The starting design was an antibody Fv set against the DUF3892 domain-containing protein from Enterococcus, with its loops gathered around one target helix and the neighboring loops.

Target: MARATKIRMNDSKGFSNDVTEIKDIYLTGVKQPAYYSKESIYDFIKGGNTVDVNIYPYPKLIPAMRNGQRYVRSEPNDTPNDNLLKLPRD

Starting design: VH: EVQLVESGAEVKKPGSSVKVSCKASGYTFSRHVIHWVRQAPGQGLEWMGGIFPLFDVTYYAQKFQGRVTITADESTSTAYMELSSLRSEDTAVYYCARSVGSEEDVVVVWGQGTTVTVSS VL: QSALTQPASVSGSLGQSVTISCTGTSSDIGRYGYVSWYQQHPGKAPNLMIYETTRASGVSNRFSGSKSGNTASLTISGLQAEDEADYYCSSATSSDTRVFGGGTKLTVL

The predicted pose of the binder on its target:
Amino acid sequence: MARATKIRMNDSKGFSNDVTEIKDIYLTGVKQPAYYSKESIYDFIKGGNTVDVNIYPYPKLIPAMRNGQRYVRSEPNDTPNDNLLKLPRD
Amino acid sequence: EVQLVESGAEVKKPGSSVKVSCKASGYTFSRHVIHWVRQAPGQGLEWMGGIFPLFDVTYYAQKFQGRVTITADESTSTAYMELSSLRSEDTAVYYCARSVGSEEDVVVVWGQGTTVTVSS
Amino acid sequence: QSALTQPASVSGSLGQSVTISCTGTSSDIGRYGYVSWYQQHPGKAPNLMIYETTRASGVSNRFSGSKSGNTASLTISGLQAEDEADYYCSSATSSDTRVFGGGTKLTVL
Repeated sequence: MARATKIRMNDSKGFSNDVTEIKDIYLTGVKQPAYYSKESIYDFIKGGNTVDVNIYPYPKLIPAMRNGQRYVRSEPNDTPNDNLLKLPRD
Repeated sequence: EVQLVESGAEVKKPGSSVKVSCKASGYTFSRHVIHWVRQAPGQGLEWMGGIFPLFDVTYYAQKFQGRVTITADESTSTAYMELSSLRSEDTAVYYCARSVGSEEDVVVVWGQGTTVTVSS
Repeated sequence: QSALTQPASVSGSLGQSVTISCTGTSSDIGRYGYVSWYQQHPGKAPNLMIYETTRASGVSNRFSGSKSGNTASLTISGLQAEDEADYYCSSATSSDTRVFGGGTKLTVL
């Protein structure tokens, strides 16, 4: 099972609460754990694969699009911020 | 143009293995899932497994776990499916298929199919 | 636990509409989705018709897809002779796999 454990934000967006400002995401549960671009993770999920967010209760990532830009977000919950944004930031 | 070209038909004996290749062209090979789907004569479609080459992540249908190995060679843009311990019920057409992905067009691309016949 | 349920066959007259159902569970259609509908004519590879509720490129607007709870549906309006084929649904699952329905033979009367 691939799992998102850390995020990196776009330049000068380190404190953003906008999930579309995530640049890449560190994945474990793949052959080479590393940072992967949000667009490549979008493609992985679109092909029918699952990525969990490493924050209880481990929601899955879903593919999303904004103004032609491919990105990923966690499935919705009752909080105002996306669980993906709660991961440690490099 | 996106294309998937599979290797040629195979005739195999029970207990042996078969390895089918699927050469991809016309897109970024590493950024799309390749699925393997088989169809026995007169039967429905059966998903066997899939690979996402960029992450080198492979998933298998539980039915085939332990008998199927799916790999990809990025340098040749080729995916492989190897099925071992063949039985007569493995006689089928084996397809590779490229998933819907980042492309603007909503398209799944199929290989032409590889007929594998398992007989004594 | 992975098989999607489709009717074995459906039929309709030229010009009419038919709907093919595909029923799964909360472990596939109901949560993981990425439901796809494929048309297959004899001797040919399958052809994507619907991805989720979006028509595949080049597919007639006579084809539409919908999903509600654990059931997905393919509707074909204005039936034509060439619509006579086998139709399969598929879905992602909770175990990072895909599953197909058993297929539905559509007969155009």

Structures and binding changes alike came from prediction, and nothing was measured at the bench. Numbering is sequential along each chain; binder residues carry VH or VL, and all others belong to the target.

In CDR-H2, VH F55 sat among target L27, V30, Y36, S40, I41 and F44, while VH F52 lay against D43 and F44. Salt bridges joined VH R31 to D43, VH D56 to K31, and VL R31 to E75.

The first design changed L to H at position 54 of VH, and computed binding fell sharply. This CDR-H2 leucine had only grazed target S40, yet the histidine variant could not be placed reliably. So light a contact did not explain the loss.

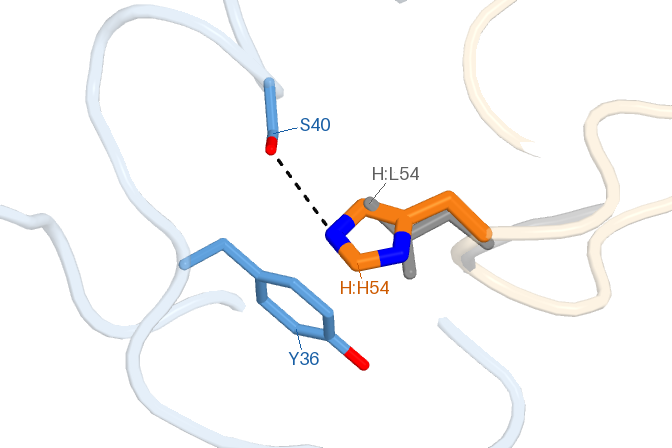
VH L to H at position 54 beside target Y36 and S40, with the old side chain gray, the new one orange and target residues blue. These views use one predicted model apiece and draw its polar contacts as dashes; a bond that most other predictions lack is treated as absent in the text.

V to S at position 100 of VH gave a large predicted loss. The valine, in CDR-H3, had merely brushed target K46 and G47, and serine left the binding mode uncertain. The position may have mattered more for loop shape than for direct contact.

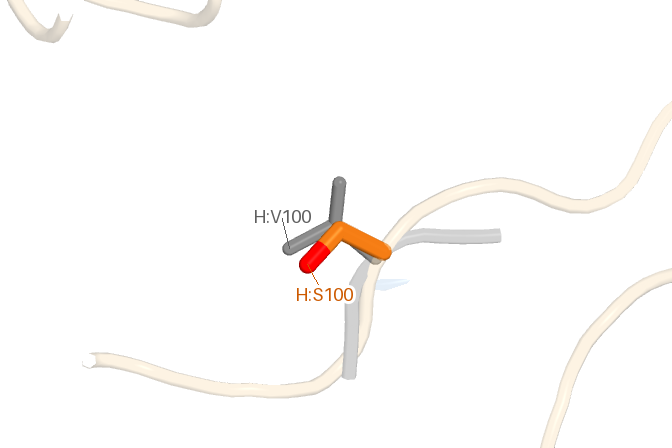
VH V to S at position 100, with no target residue near enough to draw.

With S to T at position 102 of VH, computed binding went down. The CDR-H3 serine had rested against target R70 and hydrogen-bonded to it. Threonine retained a hydroxyl but gave no dependable complex, so its branched side chain may have fitted poorly.

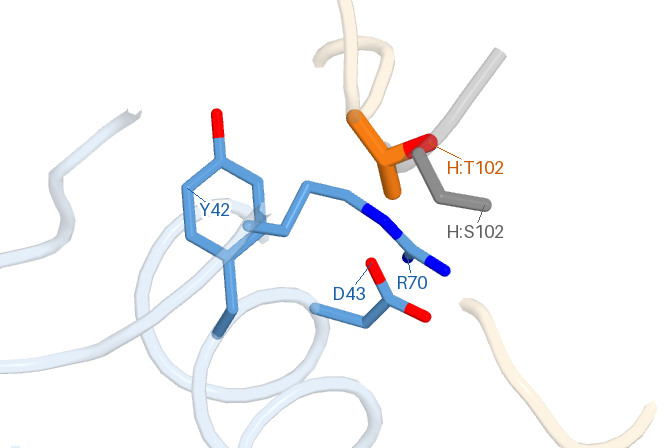
VH S to T at position 102, with target Y42, D43 and R70.

The next design paired R to G at position 31 with Y to L at position 32, both in VL, for a large predicted loss. These CDR-L1 residues had supplied, respectively, the salt bridge to target E75 and a ring against K60. The variant had no clear placement, and the two effects could not be separated.

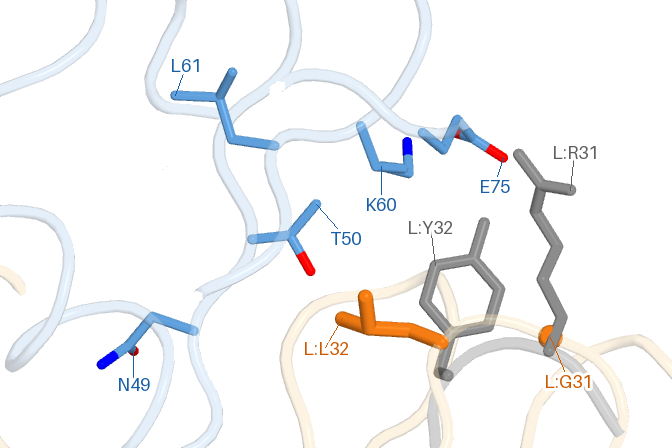
VL R to G at position 31 and Y to L at position 32, with target N49, T50, K60, L61 and E75.

S to D at position 102 of VH lowered computed binding. A carboxylate might have been expected to pair with target R70, the serine's partner, but no trustworthy arrangement emerged. Repulsion from nearby target D43 was one possible reason.

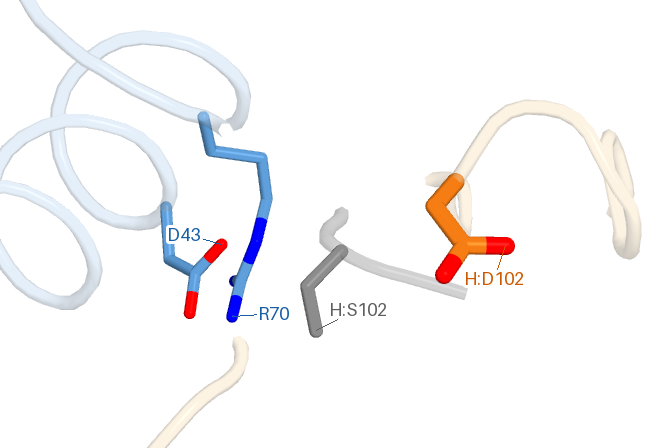
VH S to D at position 102, overlaid on the earlier design's pose, with target D43 and R70.

D to G at position 56 of VH raised computed binding sharply, and this became the working design. The CDR-H2 aspartate had leaned on target K31 and formed a salt bridge with it, whereas glycine hardly reached it. Elsewhere, VL A92 gained contact with target G48, and VL D96 settled against N49 and T50. An exposed salt bridge is often worth little, and glycine's flexibility may have let the Fv seat better.

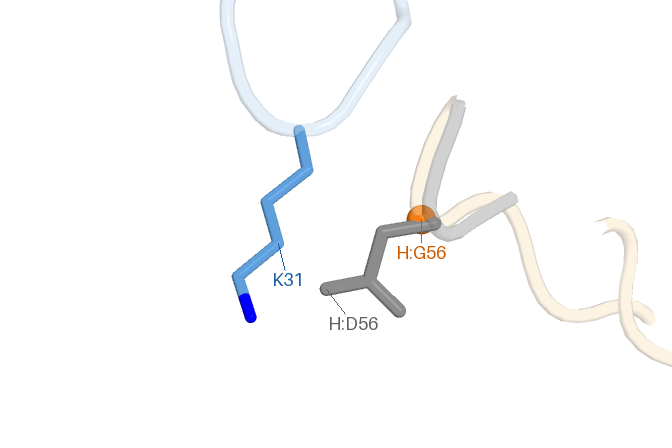
VH D to G at position 56, with target K31.

On that background, L to H at position 54 and S to T at position 99, both in VH, brought a large predicted loss. The leucine had skimmed target Y36 and S40, and the CDR-H3 serine had skimmed G47. The new complex was unresolved. Since the histidine had already been costly alone, it may have sufficed here too.

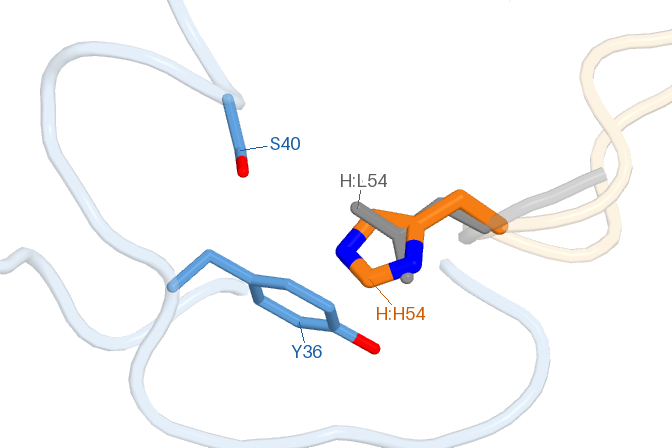
VH L to H at position 54, with target Y36 and S40.

After Y to L at position 51 of VL, computed binding dropped steeply. This framework tyrosine had hydrogen-bonded to the backbone of target K46. Leucine, shorter and without a hydroxyl, held no lasting contact, and VL Y34 also lost its packing against target G48. The tyrosine probably helped anchor VL at the end of the helix.

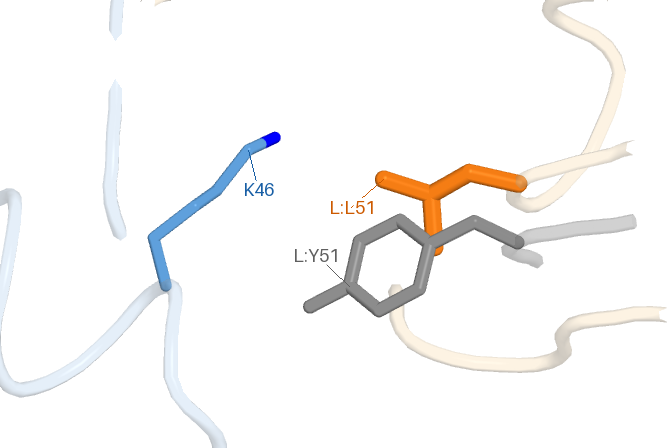
VL Y to L at position 51, with target K46.

Combining G to F at position 56 with S to N at position 102, both in VH, produced a large predicted loss. The glycine had lightly touched target K31 and the serine had lain against R70; the variant found no convincing position. A bulky ring could have undone the glycine's benefit, though this design alone could not establish that.

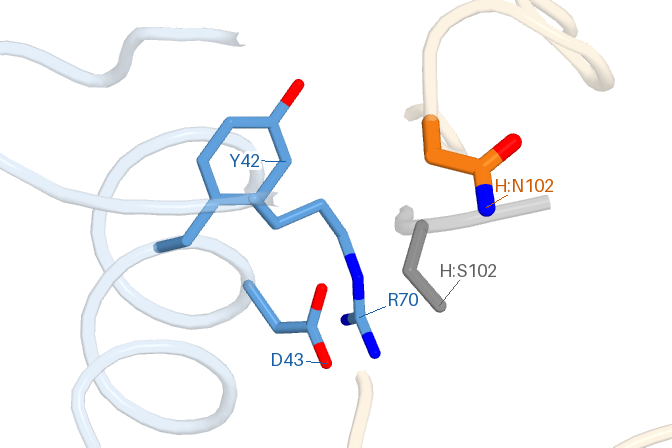
VH S to N at position 102, with target Y42, D43 and R70.

F to I at position 55 of VH sent computed binding far down. The phenylalanine had filled the largely hydrophobic patch around target L27, V30, Y36, I41 and F44, with its backbone hydrogen-bonded to that of K31. Isoleucine gave no reliable complex, suggesting that hydrophobicity without the ring's reach and flat face was insufficient.

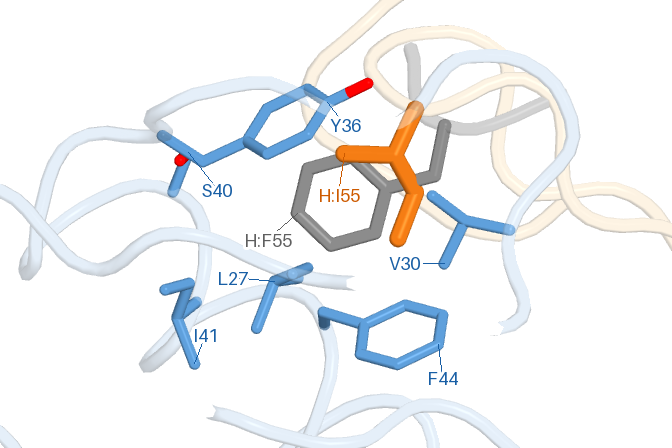
VH F to I at position 55, with target L27, V30, Y36, S40, I41 and F44.

R to S at position 31 of VH, together with R to N at position 31 of VL, led to a large predicted loss. The VH arginine, in CDR-H1, had engaged target S40 and the E39 backbone and formed a salt bridge with D43, while the VL arginine had paired with E75. Placement became uncertain. Losing these interactions apparently outweighed any relief of repulsion between VH R31 and target R70.

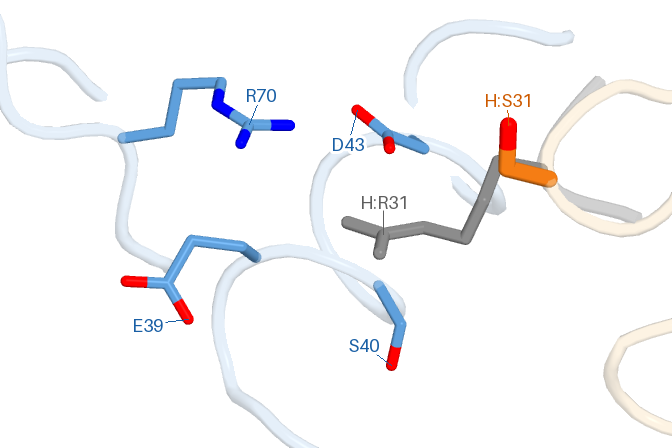
VH R to S at position 31, overlaid on the earlier design's pose, with target E39, S40, D43 and R70.

V to P at position 100 of VH, together with Y to M at position 34 of VL, gave a predicted gain, and both entered the working design. Proline gave up the valine's faint contacts with target K46 and G47. In CDR-L1, methionine kept the tyrosine's contact with G48 but not those with I45 and P63. VH R31 gained packing against target D43, while VL A92 came away from G48. The contacts offered no clear explanation. Proline may have steadied CDR-H3, but neither substitution was tested alone.

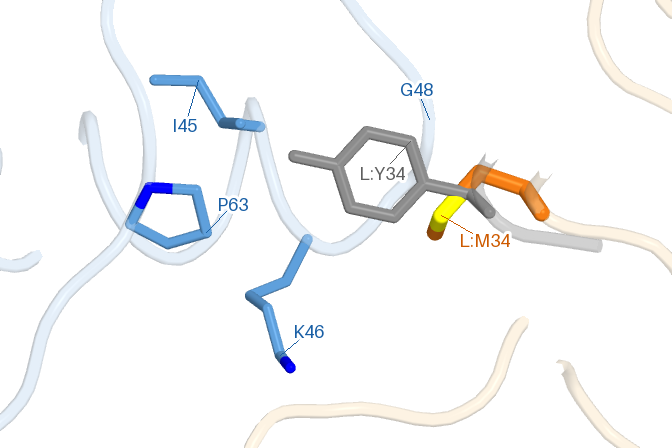
VL Y to M at position 34, with target I45, K46, G48 and P63.

With F to H at position 52 of VH, computed binding went down a long way. Phenylalanine had covered target D43 and F44, and histidine kept only F44. VH R31 lost its packing against S40 and D43, as did VH V33 against G47, and a new salt bridge from VH E103 to K46 did not compensate. The smaller, more polar ring seemed to loosen the fit along the helix.

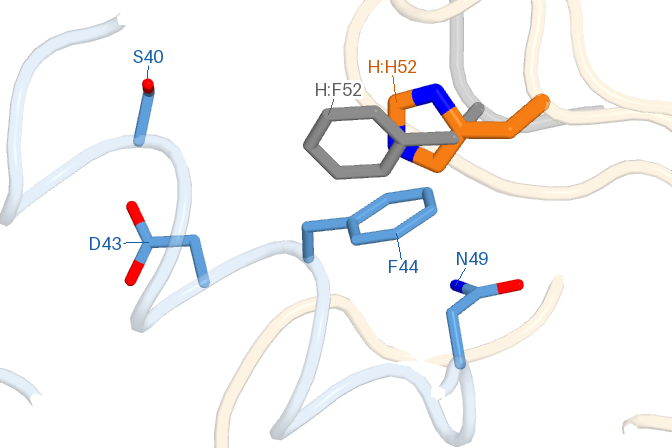
VH F to H at position 52, with target S40, D43, F44 and N49.

F to N at position 52 of VH also caused a large predicted loss. With a small amide replacing the ring over target D43 and F44, the Fv could not be positioned with confidence. Both results pointed to a need for a sizeable nonpolar face here.

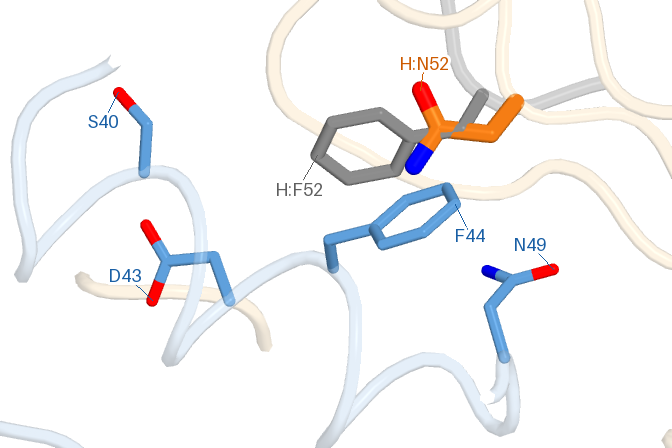
VH F to N at position 52, with target S40, D43, F44 and N49.

V to N at position 33 of VH moved computed binding up and joined the working design. The CDR-H1 valine had simply rested on target G47. Asparagine hydrogen-bonded to the G47 backbone and to N49, and VH Y59 regained contact with N49. An amide appeared to suit the polar groups exposed where the helix ended.

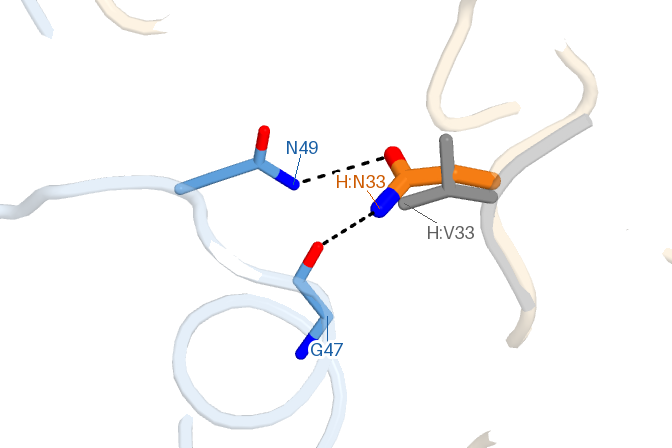
VH V to N at position 33, with target G47 and N49.

F to I at position 55 of VH, repeated on this background, again gave a large predicted loss. The ring had occupied the same hydrophobic patch, and isoleucine again left the complex ill-defined. The intervening gains had evidently not made the ring dispensable.

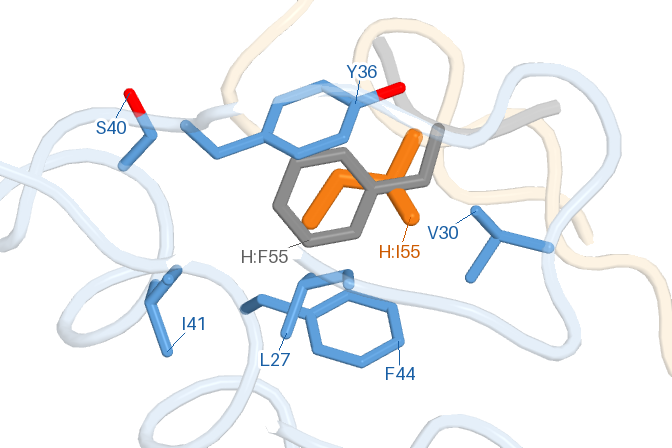
VH F to I at position 55, among target L27, V30, Y36, S40, I41 and F44.

A design with R to I at position 31 and Y to R at position 59, both in VH, reduced computed binding. Isoleucine only grazed target S40 and D43, without the salt bridge, and the new CDR-H2 arginine did not keep the tyrosine's contact with N49. VL R98 also lost a hydrogen bond to the G47 backbone. New contacts from VH L54 to Y36 and VL E52 to K46 did not offset the loss, which could not be assigned to either substitution.

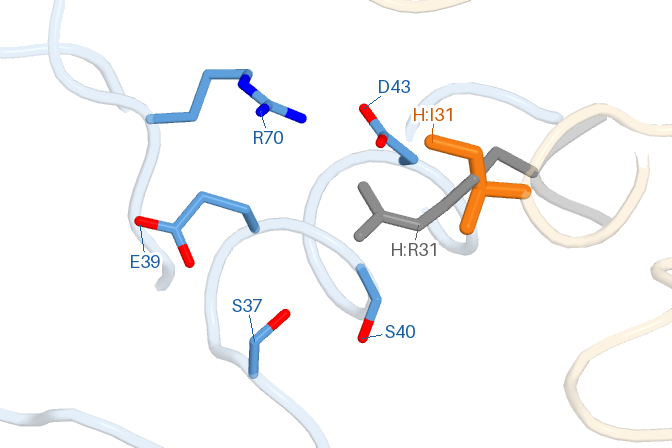
VH R to I at position 31, with target S37, E39, S40, D43 and R70.

S to N at position 102 of VH left computed binding essentially unchanged, and the working design kept serine. The serine had lain against target Y42 and hydrogen-bonded to D43 and R70, whereas asparagine made no persistent contact. Those bonds therefore seemed expendable, and the threonine and aspartate losses more likely reflected shape or charge. The result also cast suspicion on phenylalanine at VH position 56 in the earlier pair, although the background differed.

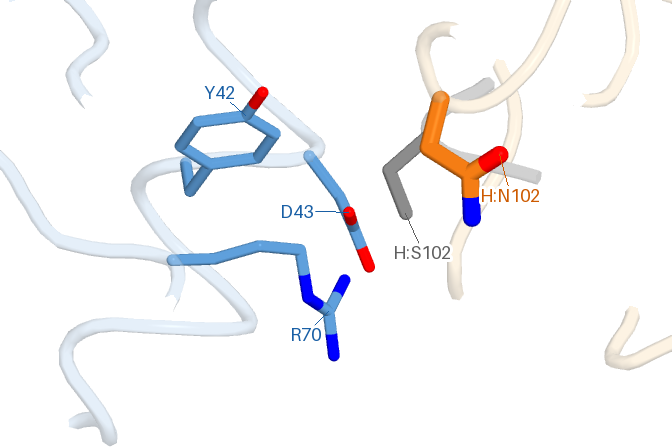
VH S to N at position 102, beside target Y42, D43 and R70.

The best design carried V to N at position 33, D to G at position 56 and V to P at position 100 in VH, plus Y to M at position 34 in VL. It showed a large predicted gain over the start, with a confidently modelled interface.

Final design: VH: EVQLVESGAEVKKPGSSVKVSCKASGYTFSRHNIHWVRQAPGQGLEWMGGIFPLFGVTYYAQKFQGRVTITADESTSTAYMELSSLRSEDTAVYYCARSPGSEEDVVVVWGQGTTVTVSS VL: QSALTQPASVSGSLGQSVTISCTGTSSDIGRYGMVSWYQQHPGKAPNLMIYETTRASGVSNRFSGSKSGNTASLTISGLQAEDEADYYCSSATSSDTRVFGGGTKLTVL

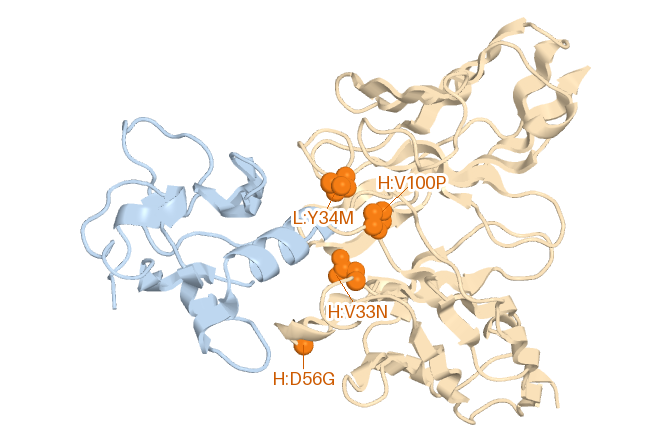
The whole final complex, with the target pale blue, the binder pale orange and side chains that differ from the start as orange spheres.

Overall, the predictions favored phenylalanines at VH positions 52 and 55, covering target F44 and the adjoining hydrophobic patch, with leucine at VH 54 and glycine at VH 56. Around target K46 to N49, they favored hydrogen-bonding side chains: asparagine at VH 33 and tyrosine at VL 51. Support for VH R31 against target D43, and for VH Y59, VH P100, VL R31, VL Y32 and VL M34, came only from paired substitutions. VH 102 accepted serine or asparagine. The changes to avoid were threonine or aspartate there, histidine at VH 54, serine at VH 100, leucine at VL 51, and smaller or more polar replacements for either phenylalanine.